# Changing a minibinder's side chains against glutaredoxin

A tryptophan sits beside a proline in a surface loop of glutaredoxin, the target of this 94-residue minibinder. All structures and binding outcomes here come from computation, and none has been measured.

Target sequence: MDNTIKKIKEQIKKNLIILYMKGSPEHPKCGFSAQISQILCNSGFRFAYIDVLENPDIRLKLPEFANWPTFPQLWINGNLIGGCDIVTQMHKNGELIPLISNALKSATPNE

Starting binder: GTLVISFDEEDAENMRRDAAYRARVQRFLVKGLMRNRGVKELILPFAVPTGGLTFPLPLTGGESPDELRKKLAELFTTIERELEKAAKAYAASQ

Predicted structure:
């Protein structure tokens, strides 16, 4: 197994909510990354993030692993949820918070 | 349904200038669309300095992988041409 793919698999397994983005939530580097990270920050849920501009191995390999060519990418409970458009739509429809809440109940009741 | 995948300015530049990137994105899209036959329209918006460009692709859901490859190759030829036109228009406005 490629060392980068192994790293990605560990990250999405270890972190219930992980956002792969350009920049950080405090300093996003593209408008799509800014939007999705703001939605997550406003949700009140803790989440991990990876800045793919600082992690070029992940930036190269994650699109192939995910079959999703762009960033940001939101992963919940080891599953790709989508990019900015899908996550924004789920948030507007009231679907995002229940998805995260259900994942928390299933994965780590002690969290 | 409709699948929207948005390309920021950096992605649009790579799409314009990097043939390997274009090939990788097409390969990822074939795999993704074959896994989700319910997608009846793919929409690819691009952020460019002269304003956004959006490229729709209607789909039947019954395309073979070879039919998807052909549709995407034709779409990406159009995308590359339009992104190049936008880049030239921007340079001329400098």
């Amino acid at each position: 197994m490629d060392n980068t793919i192994k790293k990605i698999k560990e990250q999405i397994k270890k972190n219930l909510i992980i956002l792969y983005m350009k920049g950080s939530p405090e300093h996003p580097k593209c408008g799509f990354s800014a939007q999705i990270s703001q939605i997550l920050c406003n949700s009140g849920f803790r989440f991990a993030y990876i800045d793919v501009l600082e992690n070029p191995d992940i930036r190269l390999k994650l699109p192939e692993f995910a079959n999703w060519p762009t960033f940001p990418q939101l992963w919940i409970n080891g599953n790709l949820i989508g990019g900015c458009d899908i996550v924004t739509q789920m948030h507007k429809n009231g679907e995002l918070i229940p998805l995260i809440s259900n994942a928390l109940k299933s994965a780590t009741p002690n969290e | 349904g409709t699948l929207v995948i948005s390309f920021d300015e950096e992605d649009a530049e790579n799409m314009r200038r990097d043939a390997a990137y274009r090939a990788r994105v097409q390969r990822f899209l074939v795999k993704g669309l074959m896994r989700n036959r319910g997608v009846k329209e793919l929409i690819l918006p691009f952020a460019v300095p002269t304003g956004g460009l959006t490229f729709p692709l209607p789909l039947t859901g019954g395309e073979s992988p070879d039919e998807l490859r052909k549709k995407l190759a034709e779409l990406f030829t159009t995308i590359e041409r339009e992104l190049e036109k936008a880049a030239k228009a921007y340079a001329a406005s400098q």

At the start, the binder's first strand and second helix meet that loop around target Trp68 and Pro69, while binder Asp8, Glu10 and Asp11 pair with target Lys22. Each step alters the template, meaning the best design so far, and is compared with it.

## Step 1: Tyrosine in place of Asp11

With tyrosine in place of Asp11, predicted affinity falls sharply. The aspartate, in the binder's first helix, forms a salt bridge with target Lys22, whereas the variant cannot be placed reliably on the target. Lost charge, added bulk or both may be responsible.

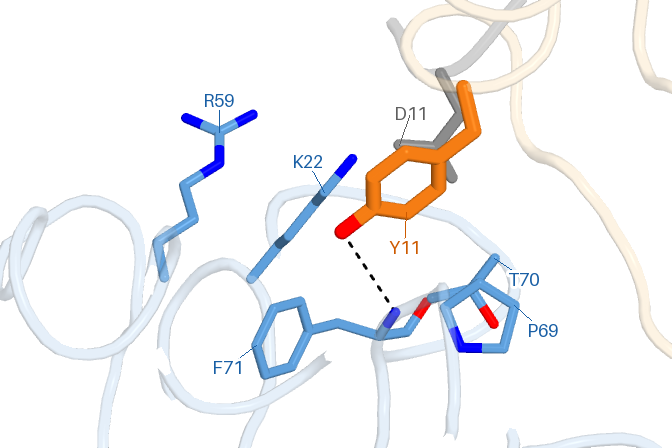
Tyrosine (orange) in place of binder Asp11 (gray), with target Lys22, Arg59, Pro69, Thr70 and Phe71 in blue. Each close-up shows one of several predicted models, with close polar atoms joined by dashes; only those that persist from model to model count as bonds in the text.

## Step 2: Asparagine in place of Phe7

Under this change, modelled affinity goes down. Phe7, in the loop after the binder's first strand, rests against target Thr70. Asparagine yields no dependable structure, though a small polar amide plausibly cannot replace the ring's packing.

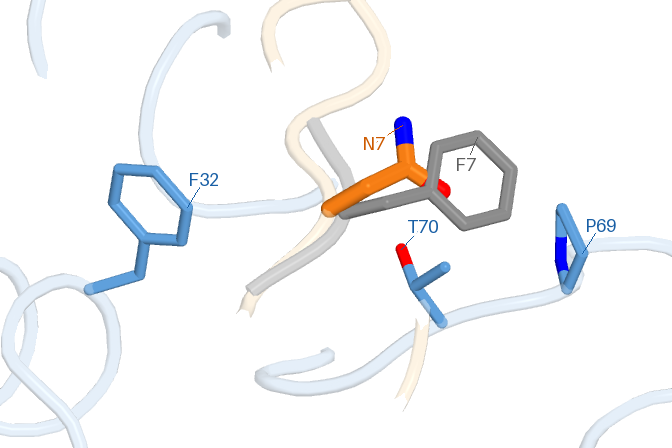
Asparagine in place of binder Phe7, with target Phe32, Pro69 and Thr70.

## Step 3: Lysine in place of Arg35

Bearing lysine here in its second helix, the binder is predicted to bind far less strongly. Arg35 only grazes target Asn67, and the variant's placement is uncertain. The charge is preserved, and so faint a contact does not explain the loss.

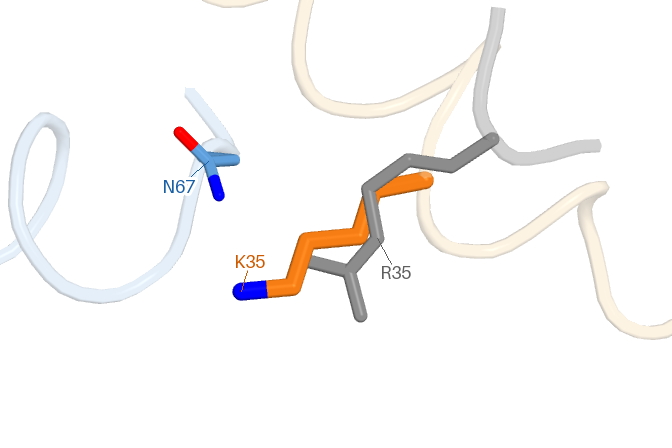
Lysine in place of binder Arg35, with target Asn67.

## Step 4: Tryptophan in place of Phe28

Here is what tryptophan does at this second-helix position: it keeps computed affinity about the same. Both rings lie against target Pro63, Glu64 and Pro69, so the larger one finds no new partner. The starting design remains the template.

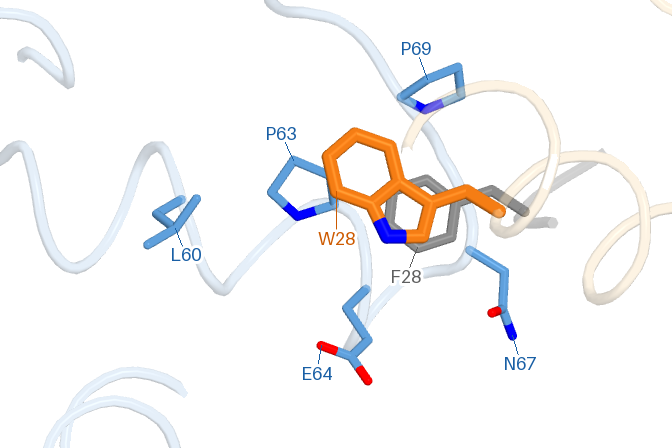
Tryptophan in place of binder Phe28, with target Leu60, Pro63, Glu64, Asn67 and Pro69.

## Step 5: Serine in place of Leu3

The prediction is that serine in place of Leu3 strengthens binding. In the first strand, leucine leans on target Trp68, which serine hardly reaches. Meanwhile, binder Ser6 gains a backbone hydrogen bond to target Thr70, suggesting that the strand and following loop settle differently. Ser3 enters the template.

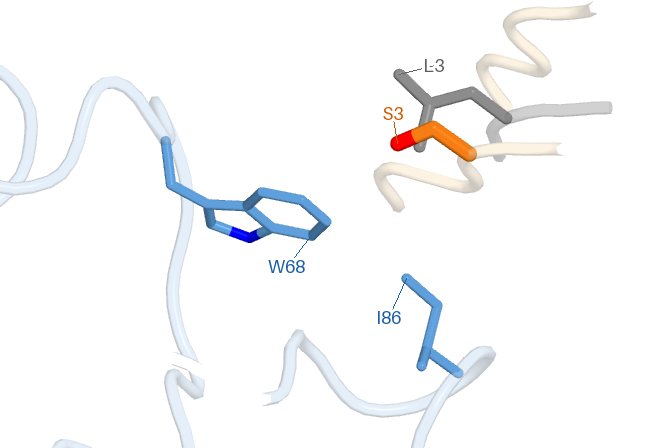
Serine in place of binder Leu3, with target Trp68 and Ile86.

## Step 6: Tryptophan in place of Tyr21

With tryptophan introduced here in the second helix, predicted affinity drops steeply. Tyr21 just brushes target Pro69 and Thr70, and the variant has no trustworthy bound arrangement. The larger ring may fit poorly, but the contacts leave the cause open.

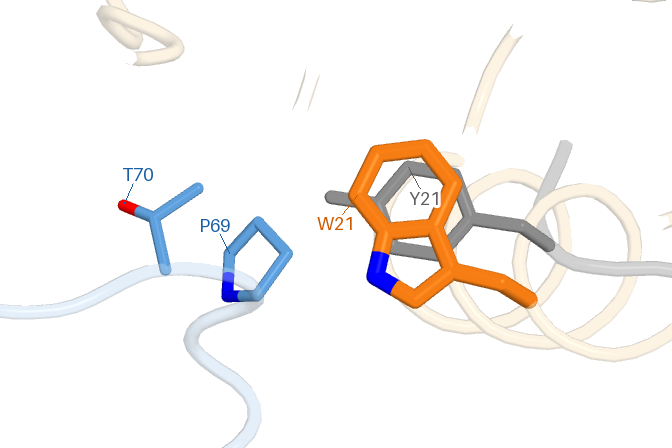
Tryptophan in place of binder Tyr21, with target Pro69 and Thr70.

## Step 7: Isoleucine in place of Ser3

Under this change, computed affinity holds about steady. Isoleucine restores the strand's packing against target Trp68, which serine only skims, without evident benefit. Small size alone therefore seems not to explain serine's advantage over leucine. The template keeps Ser3.

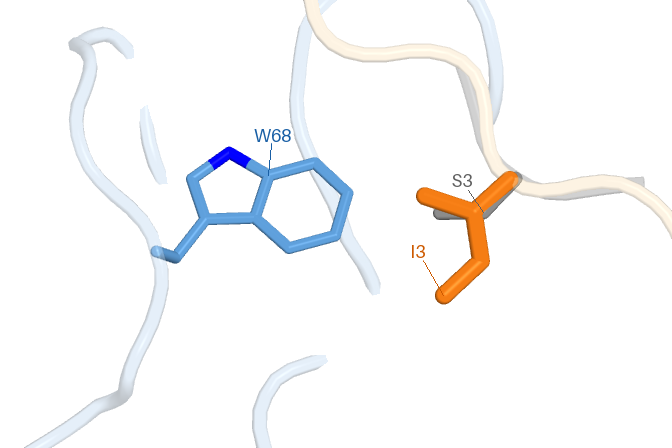
Isoleucine in place of binder Ser3, with target Trp68.

## Step 8: Valine in place of Ile5

Bearing valine at this strand position, the binder is expected to bind less strongly. Ile5 spans target Trp68, Pro69 and Thr70, while valine, one carbon smaller, misses Thr70. Binder Phe28 also loses a contact it makes with target Asn67 in the current template. The extra carbon probably helps fill the space against this loop.

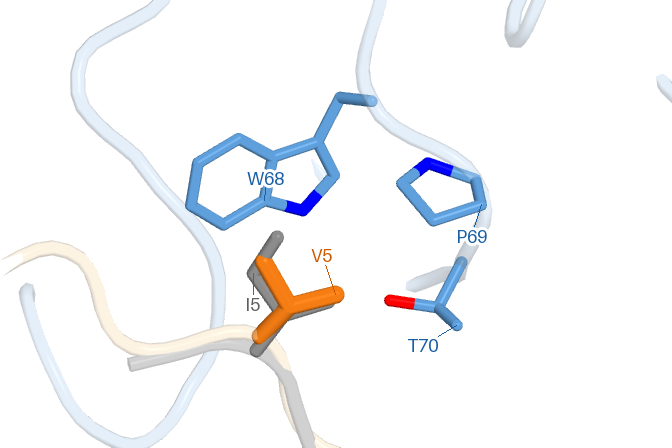
Valine in place of binder Ile5, with target Trp68, Pro69 and Thr70.

## Step 9: Methionine in place of Tyr21

Here is what methionine does: it greatly lowers predicted affinity. Tyrosine's light touch on target Pro69 and Thr70 gives way to no lasting contact, and binder Phe28 loses target Asn67. Since tryptophan also fares badly, tyrosine's particular shape or hydroxyl may support the binder's local structure.

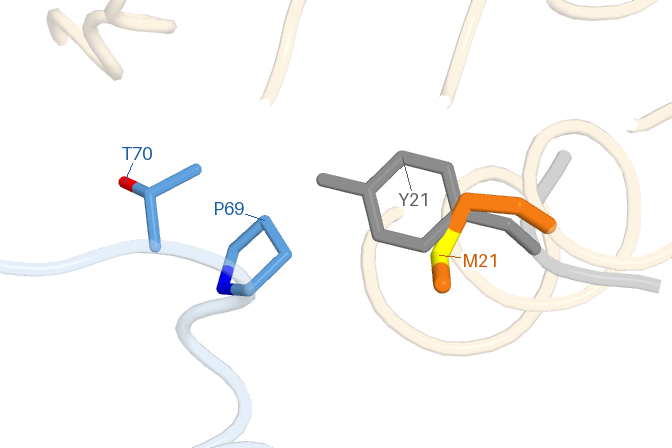
Methionine in place of binder Tyr21, with target Pro69 and Thr70.

## Step 10: Aspartate in place of Ser6

The expectation from modelling is that aspartate in this binder loop strengthens binding. It retains serine's packing against target Phe32 and the backbone hydrogen bond to Thr70. Where serine hydrogen-bonds to target Asp85, aspartate packs against that residue and bonds to the backbone of both Cys84 and Asp85.

These target residues begin a helix, where exposed backbone NH groups commonly welcome an oxygen acceptor. That benefit appears to outweigh repulsion from the nearby Asp85 side chain. Asp6 joins the template.

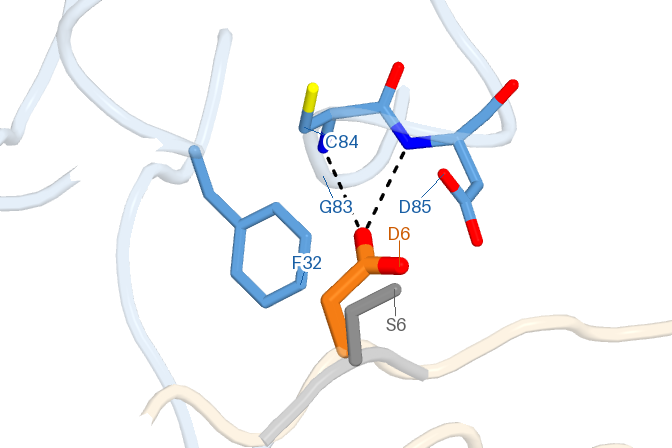
Aspartate in place of binder Ser6, with target Phe32, Gly83, Cys84 and Asp85.

## Step 11: Leucine in place of Phe7

With leucine introduced at this loop position, modelled affinity falls a long way. Phenylalanine sits against target Thr70, but leucine gives no reliable complex to inspect. Both a polar and a hydrophobic replacement lose ground, suggesting that the flat aromatic ring matters.

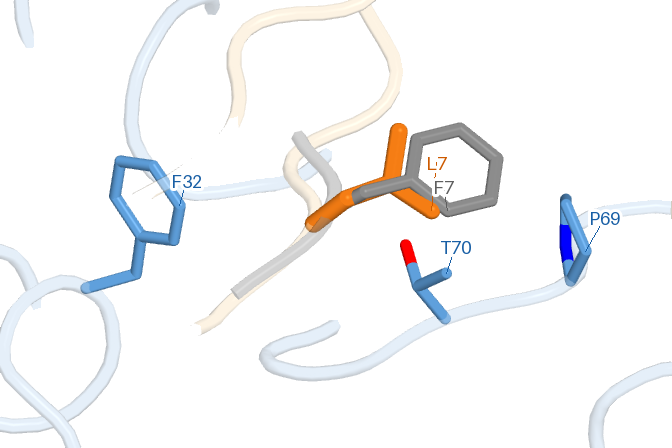
Leucine in place of binder Phe7, with target Phe32, Pro69 and Thr70.

## Step 12: Leucine in place of Val4

Under this strand change, predicted affinity goes down sharply. Valine packs against target Asp85, whereas leucine merely grazes Trp68 and Ile86. Binder Ser3, Asp6 and Asp11 gain packing with target Asp85, Cys84 and Thr70, respectively. However, binder Phe28 leaves target Pro63 and Glu64, and binder Leu29 leaves Pro69. The binder seems to shift at its second helix's expense.

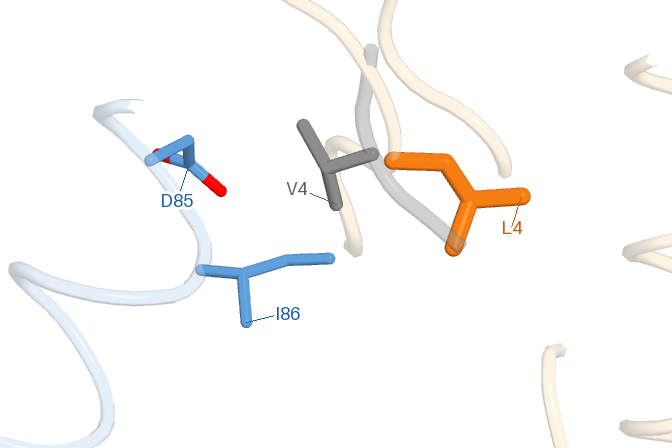
Leucine in place of binder Val4, with target Asp85 and Ile86.

## Step 13: Isoleucine in place of Phe28

Bearing isoleucine here, the binder is predicted to bind far more strongly. Isoleucine keeps the ring's contacts with target Pro63, Glu64, Asn67 and Pro69 and adds Trp68. Binder Arg24 also gains a hydrogen bond to the backbone of target Leu60. A compact, branched side chain may seat the second helix better than phenylalanine or tryptophan does. Ile28 is carried forward.

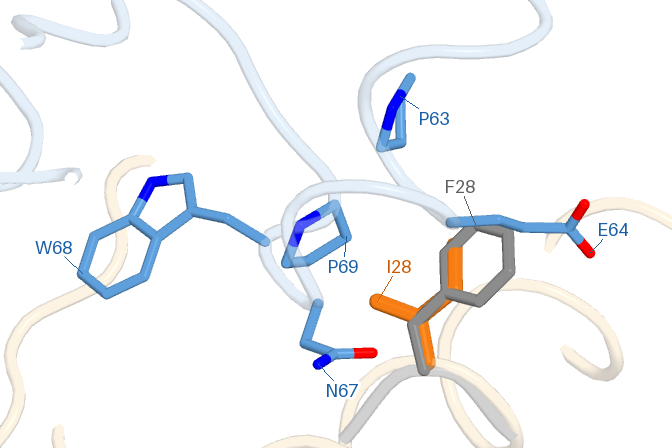
Isoleucine in place of binder Phe28, with target Pro63, Glu64, Asn67, Trp68 and Pro69.

## Step 14: Tryptophan in place of Val4

Here is what tryptophan does in the strand: it leaves modelled affinity roughly unchanged. It keeps valine's contact with target Asp85 and adds Ile86, while binder Asp8 gains packing against target Lys22. Bulk alone thus seems an unlikely cause of leucine's loss, although that came on an earlier template. Val4 stays.

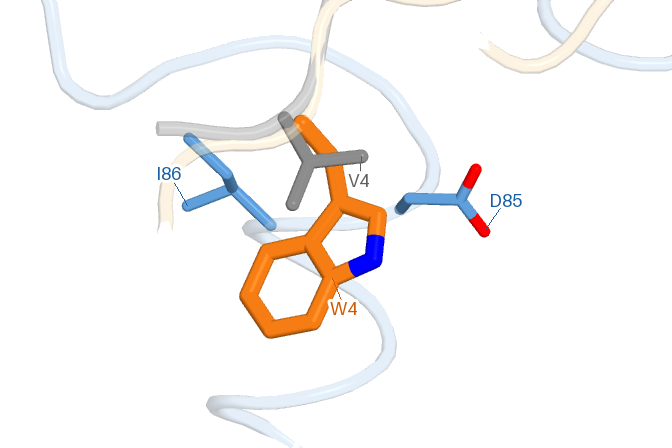
Tryptophan in place of binder Val4, with target Asp85 and Ile86.

## Step 15: Glutamate in place of Asp11

The prediction is that glutamate leaves binding much as it is. The salt bridge from the first helix to target Lys22 survives, and the longer side chain adds packing with Thr70 and a hydrogen bond to the Phe71 backbone. Considered alongside tyrosine, this suggests that charge matters more than reach. The template retains Asp11.

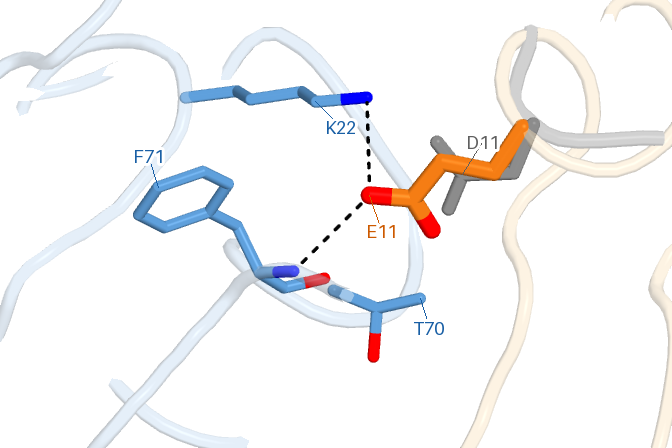
Glutamate in place of binder Asp11, with target Lys22, Thr70 and Phe71.

## Step 16: Asparagine in place of Asp6

With asparagine introduced in the loop, computed affinity stays about level. The contacts with target Phe32, Thr70, Cys84 and Asp85 persist, and a hydrogen bond to Asp85 replaces the close approach of like charges. Bonding to the target backbone, which both side chains manage, appears more important than charge. Asp6 remains.

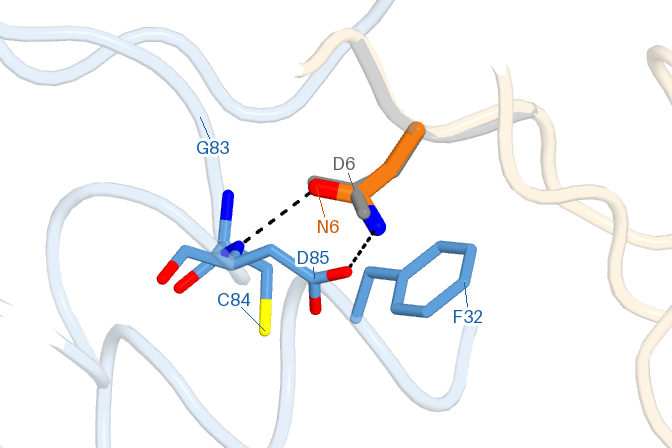
Asparagine in place of binder Asp6, with target Phe32, Gly83, Cys84 and Asp85.

## Step 17: Alanine in place of Val4

Bearing alanine in the strand, the binder is expected to bind about as strongly as before. Like valine, alanine touches target Asp85, and binder Asp6 gains packing against target Cys84. A methyl group seems sufficient here, and the template is unchanged.

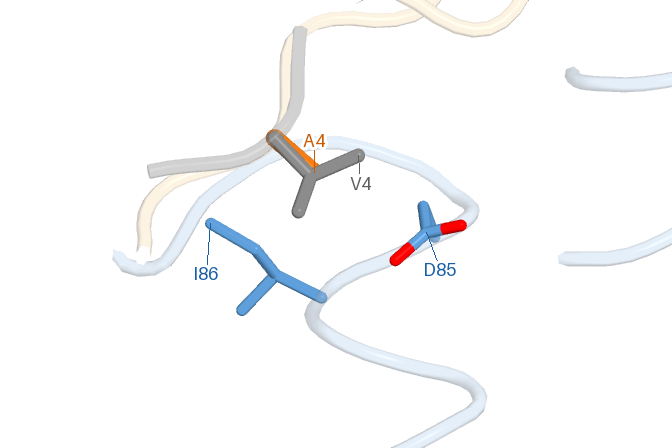
Alanine in place of binder Val4, with target Asp85 and Ile86.

## The resulting design

The best design has serine in place of Leu3, aspartate in place of Ser6 and isoleucine in place of Phe28. Its predicted binding is far better than the starting binder's, and its interface is modelled with confidence.

Final binder: GTSVIDFDEEDAENMRRDAAYRARVQRILVKGLMRNRGVKELILPFAVPTGGLTFPLPLTGGESPDELRKKLAELFTTIERELEKAAKAYAASQ

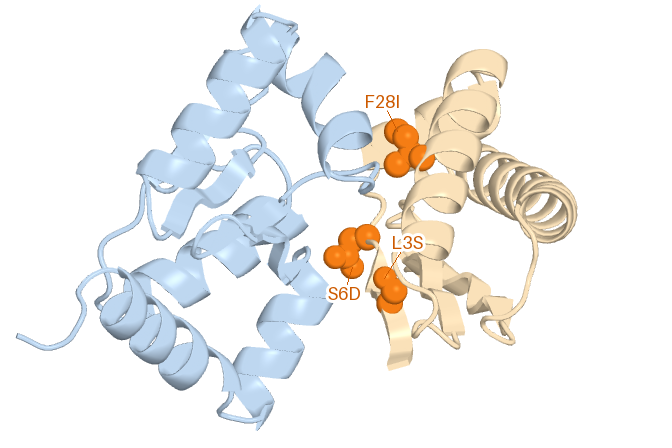
The whole final complex, with the target pale blue, the binder pale orange and side chains that differ from the start as orange spheres.

## What this target wants from a binder

Around target Trp68 and Pro69, the predictions favor branched hydrophobic side chains, specifically isoleucine at binder positions 5 and 28. At binder position 6, they favor aspartate or asparagine, bonded to the backbone of target Cys84 and Asp85. Position 11 suits either acidic residue, paired with target Lys22. Binder Asp8 and Glu10 share that lysine, although neither is varied here.

The predictions also favor keeping binder Phe7, Tyr21 and Arg35, even though the last two have little direct contact with the target. Position 3 accepts serine or isoleucine, and position 4 accepts valine, alanine or tryptophan. The choices to avoid, on these models, are leucine at positions 3 and 4, a shorter side chain at 5, tyrosine at 11 and a large aromatic ring at 28.